User: An isoleucine lies among the charged side chains on the helical surface of my target, a helix-turn-helix protein from Desulfovibrio. What does a nanobody need to bind there?

Target sequence: MAEKRNKSDAFGTVLRIYRQERNLMQEQLSERVDVVRSFICTLESGKKQPSLDMVFRLAAALGVKPGELVDAVAARLAK

Starting nanobody: QVQLVETGGGLVQAGGSLRLSCVASGGTDDILKMGWFRQAPGKERDFVAGILIAVGSTYYQDSVKGRFTISRDNAKNTVYLQMNSLKPEDTAVYYCKALPFLDSRSTRVGRVWGRGTLVTVSS

Predicted complex (target, then binder):
């Protein structure tokens, strides 16, 4: 339970960092991955874990390889 | 706040090597990723190489893969770019960049950049 929330929180933080680095609003990112804005908000707040498919789609929308997003989550958890 | 200082630029002949250093200071425990970008005259800043500080994973632009190596020394808060087999096309001002960890309360100051170091590769 706590370990699962830690990964969801870490993914949310990483997603927000990468989105903001690209000067994207949540609405703009949501449009790129064909979801509603509230779903991006839910991911960034750590309330849900993304599916593997969503990780791939978010990485493409952010212009990075999916492995970089996973590595960045690992880096956040190591801190 | 994080400050970045690049060193190691200079003039080198084609085929030569240079090693750039980027020393980070001030709040360095908050850095997620550091990297190198370059800006040739009349062009935009282009990504060169990056490293995720805590885990050591590295990423390269295709044009430099196999020739350039990014590495870190976390004890010194320093990231290096070893540039081998340099070409005139590598001539640029090289900038170090830090991508810090953000929380919901951080103001976004933008990306943290160094002032740059000039690399000139002559034919």
């Amino acid at each position: 339970m706590a370990e699962k929330r830690n990964k969801s929180d870490a993914f949310g933080t990483v997603l927000r960092i990468y989105r903001q680095e690209r000067n994207l609003m949540q609405e703009q990112l949501s449009e790129r991955v064909d979801v509603v804005r509230s779903f991006i908000c839910t991911l960034e707040s750590g309330k849900k874990q993304p599916s593997l498919d969503m990780v791939f789609r978010l990485a493409a929308a952010l212009g990075v390889k999916p492995g970089e997003l996973v590595d960045a989550v690992a880096a956040r958890l190591a801190k | 706040q994080v400050q970045l200082v690049e060193t190691g630029g200079g003039l080198v002949q084609a085929g030569g090597s240079l090693r750039l250093s980027c020393v980070a200071s001030g709040g360095t425990d908050d850095i997620l990723k550091m990297g190198w970008f370059r800006q040739a005259p009349g062009k935009e800043r282009d990504f060169v190489a990056g490293i995720l500080i805590a885990v050591g994973s590295t990423y390269y632009q295709d044009s430099v893969k196999g020739r350039f190596t990014i590495s870190r020394d976390n004890a010194k808060n320093t990231v290096y770019l070893q540039m081998n087999s340099l070409k005139p096309e590598d001539t640029a001002v090289y900038y170090c960049k830090a991508l810090p960890f953000l929380d919901s309360r951080s103001t976004r100051v933008g990306r943290v950049w160094g002032r740059g170091t000039l690399v000139t590769v002559s034919s």

Model: The starting binder covers that residue, the target's Ile17, with leucines and forms salt bridges to the target's Glu21, Glu68 and Lys79. All structures and binding outcomes here are computed, not measured. Numbering runs sequentially along each chain, not by an antibody scheme. Each trial edits the running best and is compared with it.

User: The first trial puts tyrosine in place of Val55, a CDR2 residue resting on the target's Ala74 and Ala75. How does that alter recognition?

Model: Predicted recognition worsens greatly. The variant has no reliably modelled pose, but a large ring probably cannot fit where valine lies close against the helix.

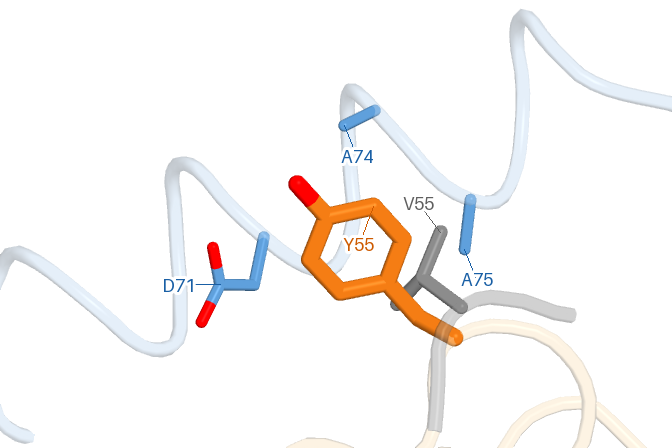
Tyrosine (orange, new) in place of Val55 (gray, old), with the target's Asp71, Ala74 and Ala75 in blue. In every panel, a dashed line is a polar contact in that particular model; the discussion ignores those that don't recur across predictions.

User: In CDR1, Lys33 forms a salt bridge with the target's Glu68. Does arginine in place of Lys33 make a stronger binder?

Model: No, it is predicted to be weaker, and its placement is uncertain. The charge is unchanged, so arginine's broader tip may be the difficulty.

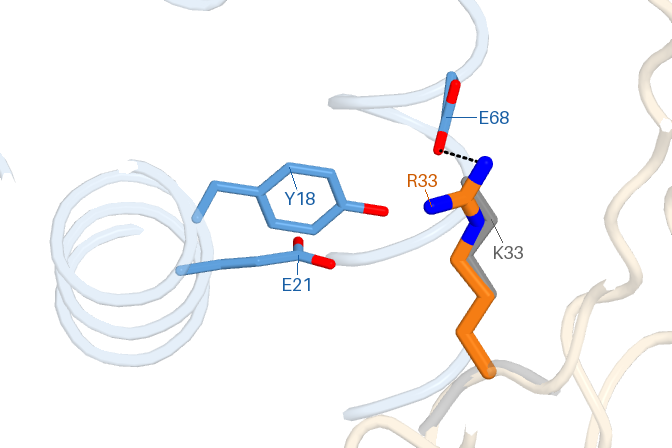
Arginine in place of Lys33, with the target's Tyr18, Glu21 and Glu68.

User: In CDR3, Leu102 touches the target's Ile17 and makes a backbone hydrogen bond to its Arg16. With phenylalanine in place of Leu102, is the complex more or less stable?

Model: About equally stable in the prediction, so leucine stays. The ring only grazes the target's Thr13 and Ile17, while the binder's Val109 gains contact with Ile17 and Gln20, perhaps compensating.

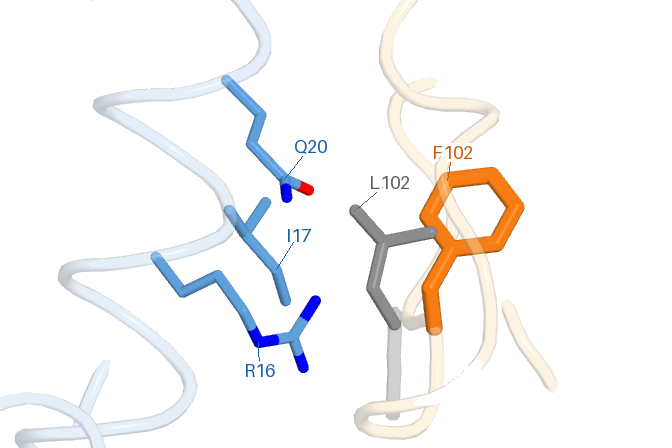
Phenylalanine in place of Leu102, with the target's Arg16, Ile17 and Gln20.

User: Arg111 in CDR3 has no lasting contact with the target. Is glutamine in place of Arg111 bad news for binding?

Model: No, it is good news for predicted binding, and this becomes the running best. Gln111 hydrogen-bonds to the backbone of the target's Glu21, and the binder's Val109 meets the target's Gln20. A shorter, neutral amide seems better placed to reach that backbone.

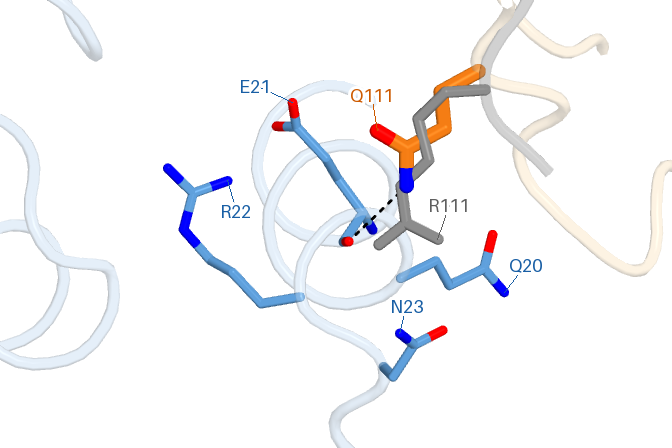
Glutamine in place of Arg111, with the target's Gln20, Glu21, Arg22 and Asn23.

User: Leu32 in CDR1 nestles against the target's Ile17 and Ala72. Would lysine in place of Leu32 help or hurt?

Model: It hurts predicted binding badly, leaving no trustworthy pose. The likely cost is burying a charge in a hydrophobic patch.

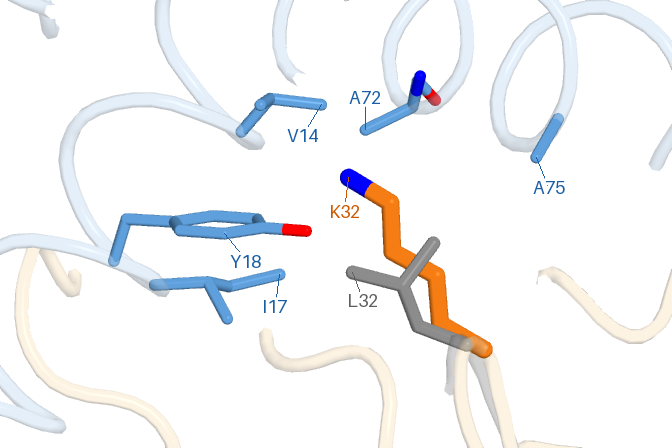
Lysine in place of Leu32, laid onto the earlier pose, with the target's Ile17, Tyr18 and Ala72.

User: Next come tyrosine in place of Asp29, whose backbone hydrogen-bonds to the target's Lys79, and alanine in place of Ser104, a CDR3 residue with no regular partner. Do they cost any binding?

Model: No, predicted binding holds, though neither edit is kept. Neither new residue steadily engages the target, which suggests that the hydrogen bond is dispensable.

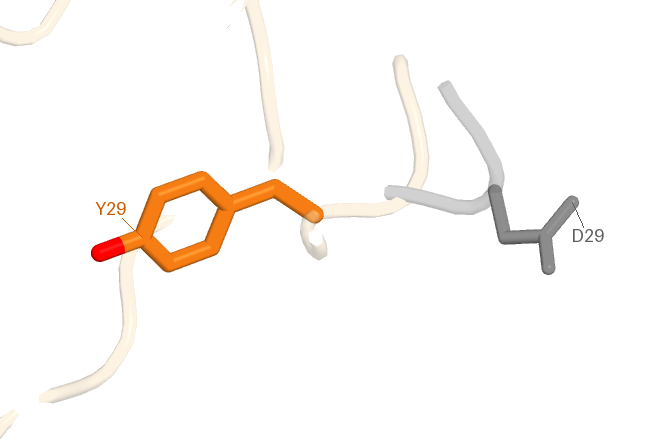
Tyrosine in place of Asp29, with the old binder laid onto the new pose and no target residue near enough to draw.

User: In the running best, Leu102 only brushes the target's Arg16, Ile17 and Gln20. How does proline in place of Leu102 alter recognition?

Model: Predicted recognition improves, and Pro102 joins Gln111 in the running best. Proline sits against the target's Thr13 and Ile17, although the binder's Asp29 loses its bond to the target's Lys79. The ring restricts the backbone and may hold CDR3 in a shape that suits this surface.

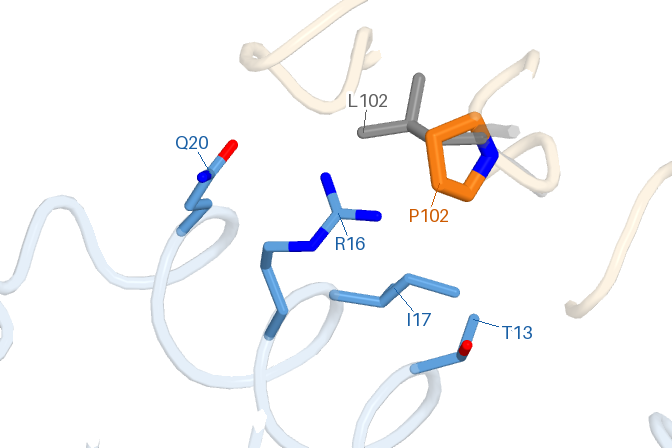
Proline in place of Leu102, with the target's Thr13, Arg16, Ile17 and Gln20.

User: Leu52 in CDR2 lies against the target's Asp71 and Ala72. Is the variant with isoleucine in place of Leu52 a stronger binder?

Model: No, it is expected to bind about as well, and the running best stands. Isoleucine also reaches the target's Glu68. The binder's Lys33 gains contact with the target's Tyr18 and a salt bridge to Glu21, but nears the positive Arg22, which may cancel the benefit.

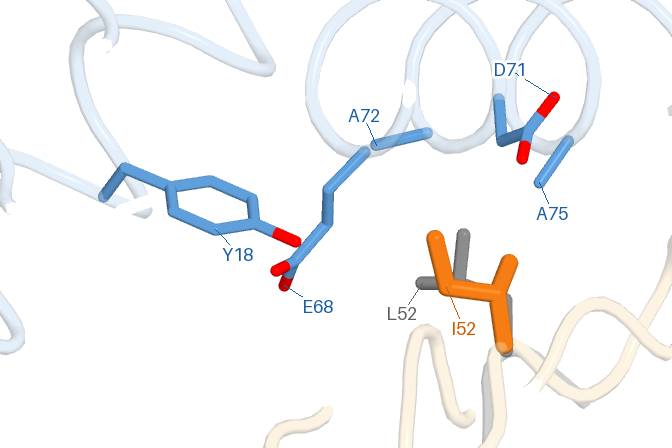
Isoleucine in place of Leu52, with the target's Glu68, Asp71 and Ala72.

User: The binder's Gln111 leans on the target's Glu21 and bonds to its backbone. Does serine in place of Gln111 make the complex more or less stable?

Model: Less stable, as modelled. Serine hardly reaches Glu21 and is probably too short to keep the hydrogen bond.

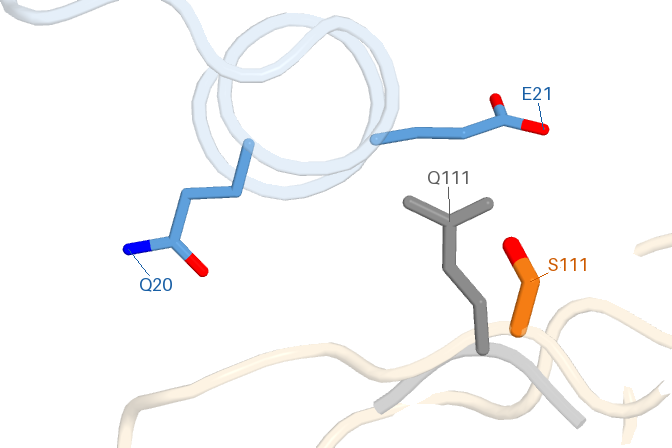
Serine in place of Gln111, with the target's Gln20 and Glu21.

User: Take phenylalanine in place of Leu52 with isoleucine in place of Val109. Leu52 contacts the target's Asp71 and Ala72, while Val109 contacts its Ile17 and Gln20, with a backbone hydrogen bond to the latter. Would the pair help or hurt?

Model: It is predicted to hurt greatly. Phenylalanine adds contacts with the target's Glu68 and Ala75, and isoleucine with Glu21. However, the binder's Gln111 lets go of Glu21 and its Val55 leaves the target's Ala74. Extra bulk may shift the binder, though neither edit can be blamed alone.

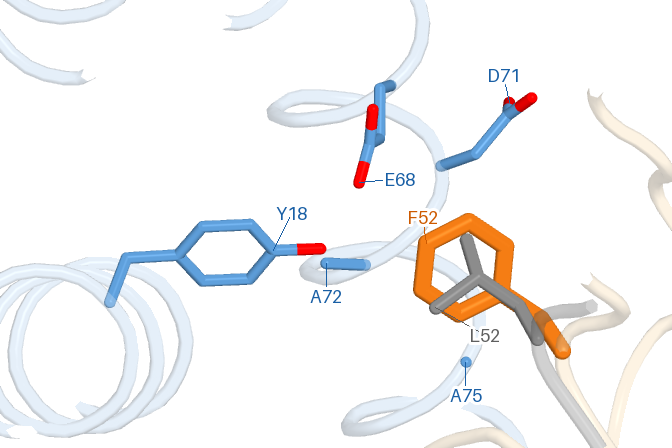
Phenylalanine in place of Leu52, with the target's Glu68, Asp71, Ala72 and Ala75.

User: In CDR3, Phe101 lies on the target's Ile17, Arg76 and Lys79, and Arg108 skims its Gln20. Do tryptophan in place of Phe101 and histidine in place of Arg108 cost anything?

Model: No, computed binding holds, but the pair is not carried forward. Tryptophan spreads onto the target's Thr13, Val14 and Ala75 as well, and histidine still skims Gln20. The binder's Ala54 and Val55 lose contact with the target's Ala75 and Ala74, so gains in one loop may be paid for in another.

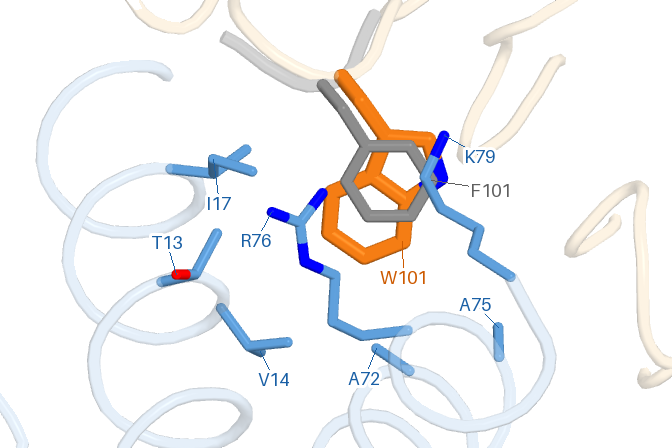
Tryptophan in place of Phe101, with the target's Thr13, Val14, Ile17, Ala75, Arg76 and Lys79.

User: Tyr59 in CDR2 rests on the target's Glu68 and hydrogen-bonds to its Asp71. What does asparagine in place of Tyr59 do to recognition?

Model: Predicted recognition worsens. Asparagine hydrogen-bonds to Glu68, but that apparently cannot replace the ring's packing and the bond to Asp71.

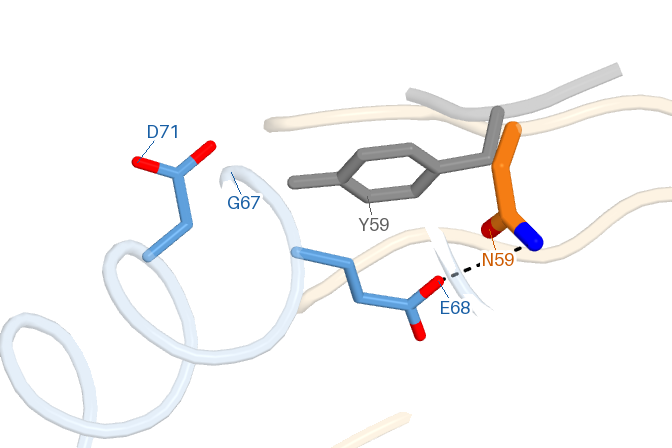
Asparagine in place of Tyr59, with the target's Gly67, Glu68 and Asp71.

User: Now consider glutamate in place of Ala54, which touches the target's Ala75, and threonine in place of Leu99, which touches its Ile17 and Glu21. Is that a stronger binder?

Model: No, predicted binding is about the same, and neither is kept. Glutamate adds a salt bridge to the target's Lys79, and threonine hydrogen-bonds to Glu21 but leaves Ile17. The binder also loses the bonds from its Lys33 to Glu68 and its Gln111 to Glu21, so the exchanges plausibly balance.

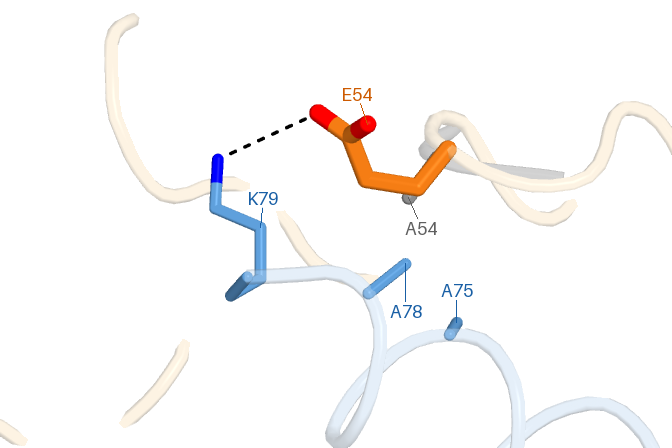
Glutamate in place of Ala54, with the target's Ala75, Ala78 and Lys79.

User: Asp30 in CDR1 sits against the target's Lys79. Is tryptophan in place of Asp30 bad news?

Model: Neither good nor bad for predicted binding, so aspartate stays. Tryptophan finds no steady partner, while the binder's Asp29 regains its backbone bond to Lys79. This edge of the interface appears tolerant.

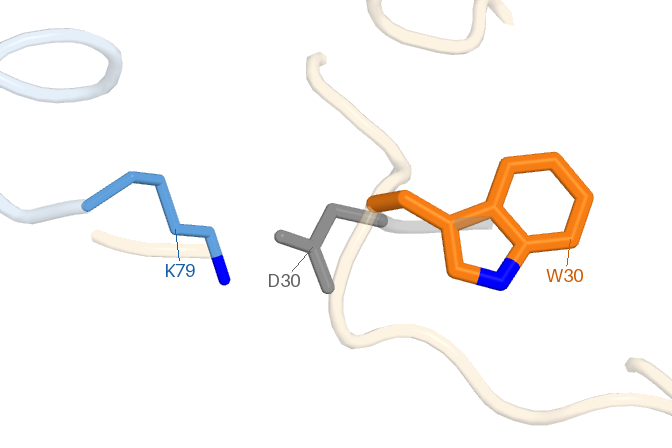
Tryptophan in place of Asp30, with the target's Lys79.

User: This trial combines isoleucine in place of Leu52, which contacts the target's Asp71 and Ala72, with glycine in place of Ser57, which touches and hydrogen-bonds to that same Asp71. Is the complex more or less stable?

Model: More stable in the prediction, and both edits enter the running best. Ile52 again adds the target's Glu68, the binder's Lys33 again approaches the target's Tyr18, Glu21 and Arg22, and Gly57 scarcely meets Asp71. Since isoleucine alone makes little difference, the gain seems to need glycine, by itself or in combination. The contacts do not explain why, though glycine may let CDR2 settle more comfortably.

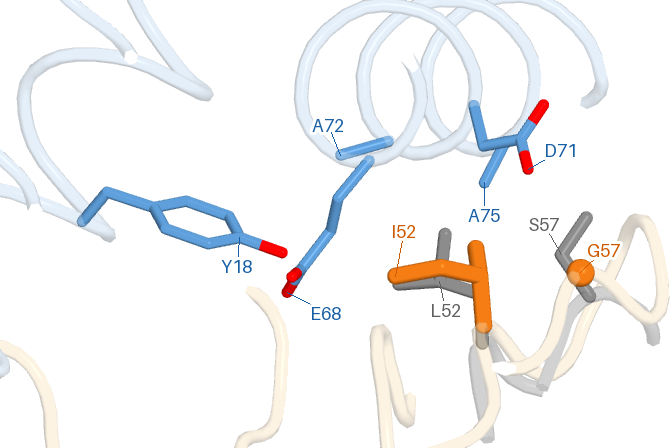
Isoleucine in place of Leu52 and glycine in place of Ser57, with the target's Glu68, Asp71 and Ala72.

User: The binder's Asp30 now forms a salt bridge with the target's Lys79, and its Ala54 touches the target's Ala75. Do leucine in place of Asp30 and phenylalanine in place of Ala54 cost anything?

Model: Yes, much of the predicted binding is lost, and no dependable pose emerges. The ring may crowd the helix, and leucine cannot form the salt bridge, but their effects cannot be separated.

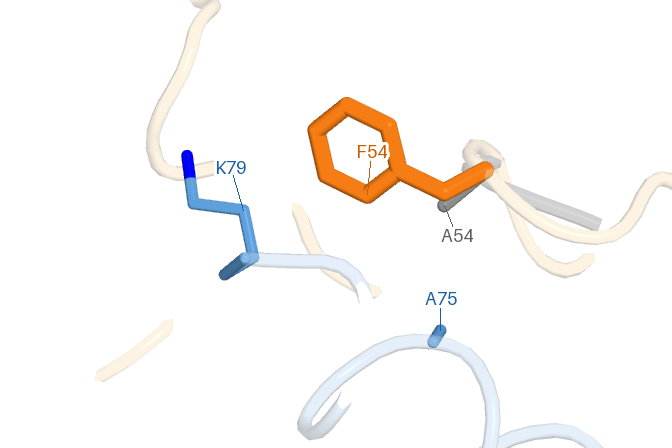
Phenylalanine in place of Ala54, with the target's Ala75 and Lys79.

User: What about tryptophan in place of Leu32, which contacts the target's Ile17 and Ala72, with tyrosine in place of Gln111, which bonds to the backbone of its Glu21? Is that bad news?

Model: Yes, very bad news for predicted binding, with no convincing pose. Tryptophan may overfill the hydrophobic patch, tyrosine may forfeit the hydrogen bond, or both.

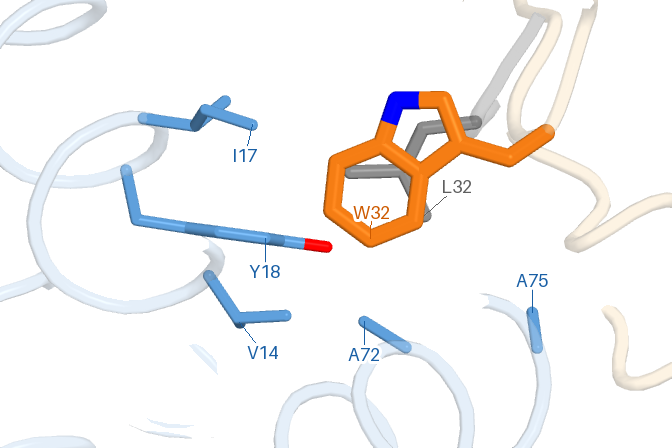
Tryptophan in place of Leu32, with the target's Val14, Ile17, Tyr18, Ala72 and Ala75.

User: The binder's Tyr59 now lies over the target's Gly67 and Glu68, hydrogen-bonding to the Gly67 backbone and to Asp71. Would isoleucine in place of Tyr59 help or hurt?

Model: It hurts the modelled interaction. Isoleucine keeps only the Glu68 contact, and the binder's Lys33 withdraws from the target's Tyr18, Glu21 and Arg22. Together with the asparagine result, this suggests that the position needs both packing and a far-reaching hydrogen-bonding group.

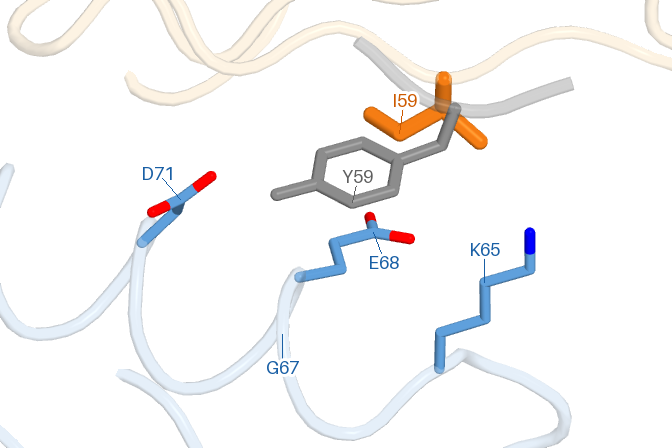
Isoleucine in place of Tyr59, with the target's Lys65, Gly67, Glu68 and Asp71.

User: Which design is best overall?

Model: The one with isoleucine in place of Leu52, glycine in place of Ser57, proline in place of Leu102 and glutamine in place of Arg111. It is predicted to bind far better than the start, with a confidently modelled interface.

Final sequence: QVQLVETGGGLVQAGGSLRLSCVASGGTDDILKMGWFRQAPGKERDFVAGIIIAVGGTYYQDSVKGRFTISRDNAKNTVYLQMNSLKPEDTAVYYCKALPFPDSRSTRVGQVWGRGTLVTVSS

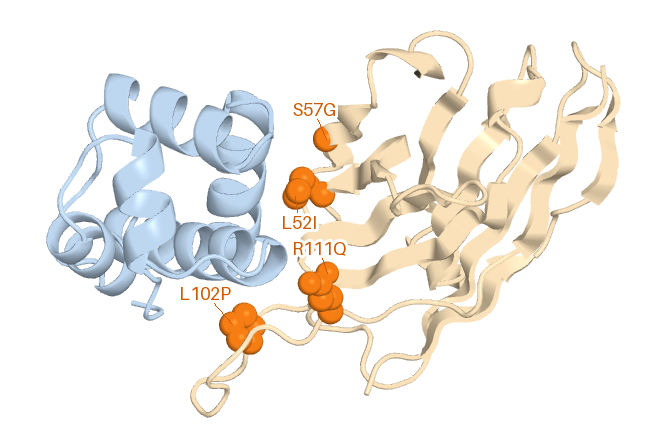
The final complex, with the target pale blue, the binder pale orange and the changed side chains as orange spheres.

User: What does this target want from a binder?

Model: The predictions favor a hydrophobic cover over the target's Ile17, supplied by the binder's Leu32, Leu99, Phe101, Val109 and a rigid Pro102. Along the target helix from Glu68 to Ala75, they favor the binder's compact Ile52, Ala54 and Val55, with Gly57 alongside. Around that core, polar side chains need suitable reach: the binder's Lys33 to the target's Glu21 and Glu68, its Tyr59 to Asp71, and its Gln111 to the Glu21 backbone.

They argue against lysine at binder position 32, arginine at 33, a large ring at 55, and shorter side chains at 59 or 111. Aromatics at 32, 52, 54 and 111 are also suspect, though the evidence comes only from paired edits. Overall, the predictions favor a close fit over added bulk.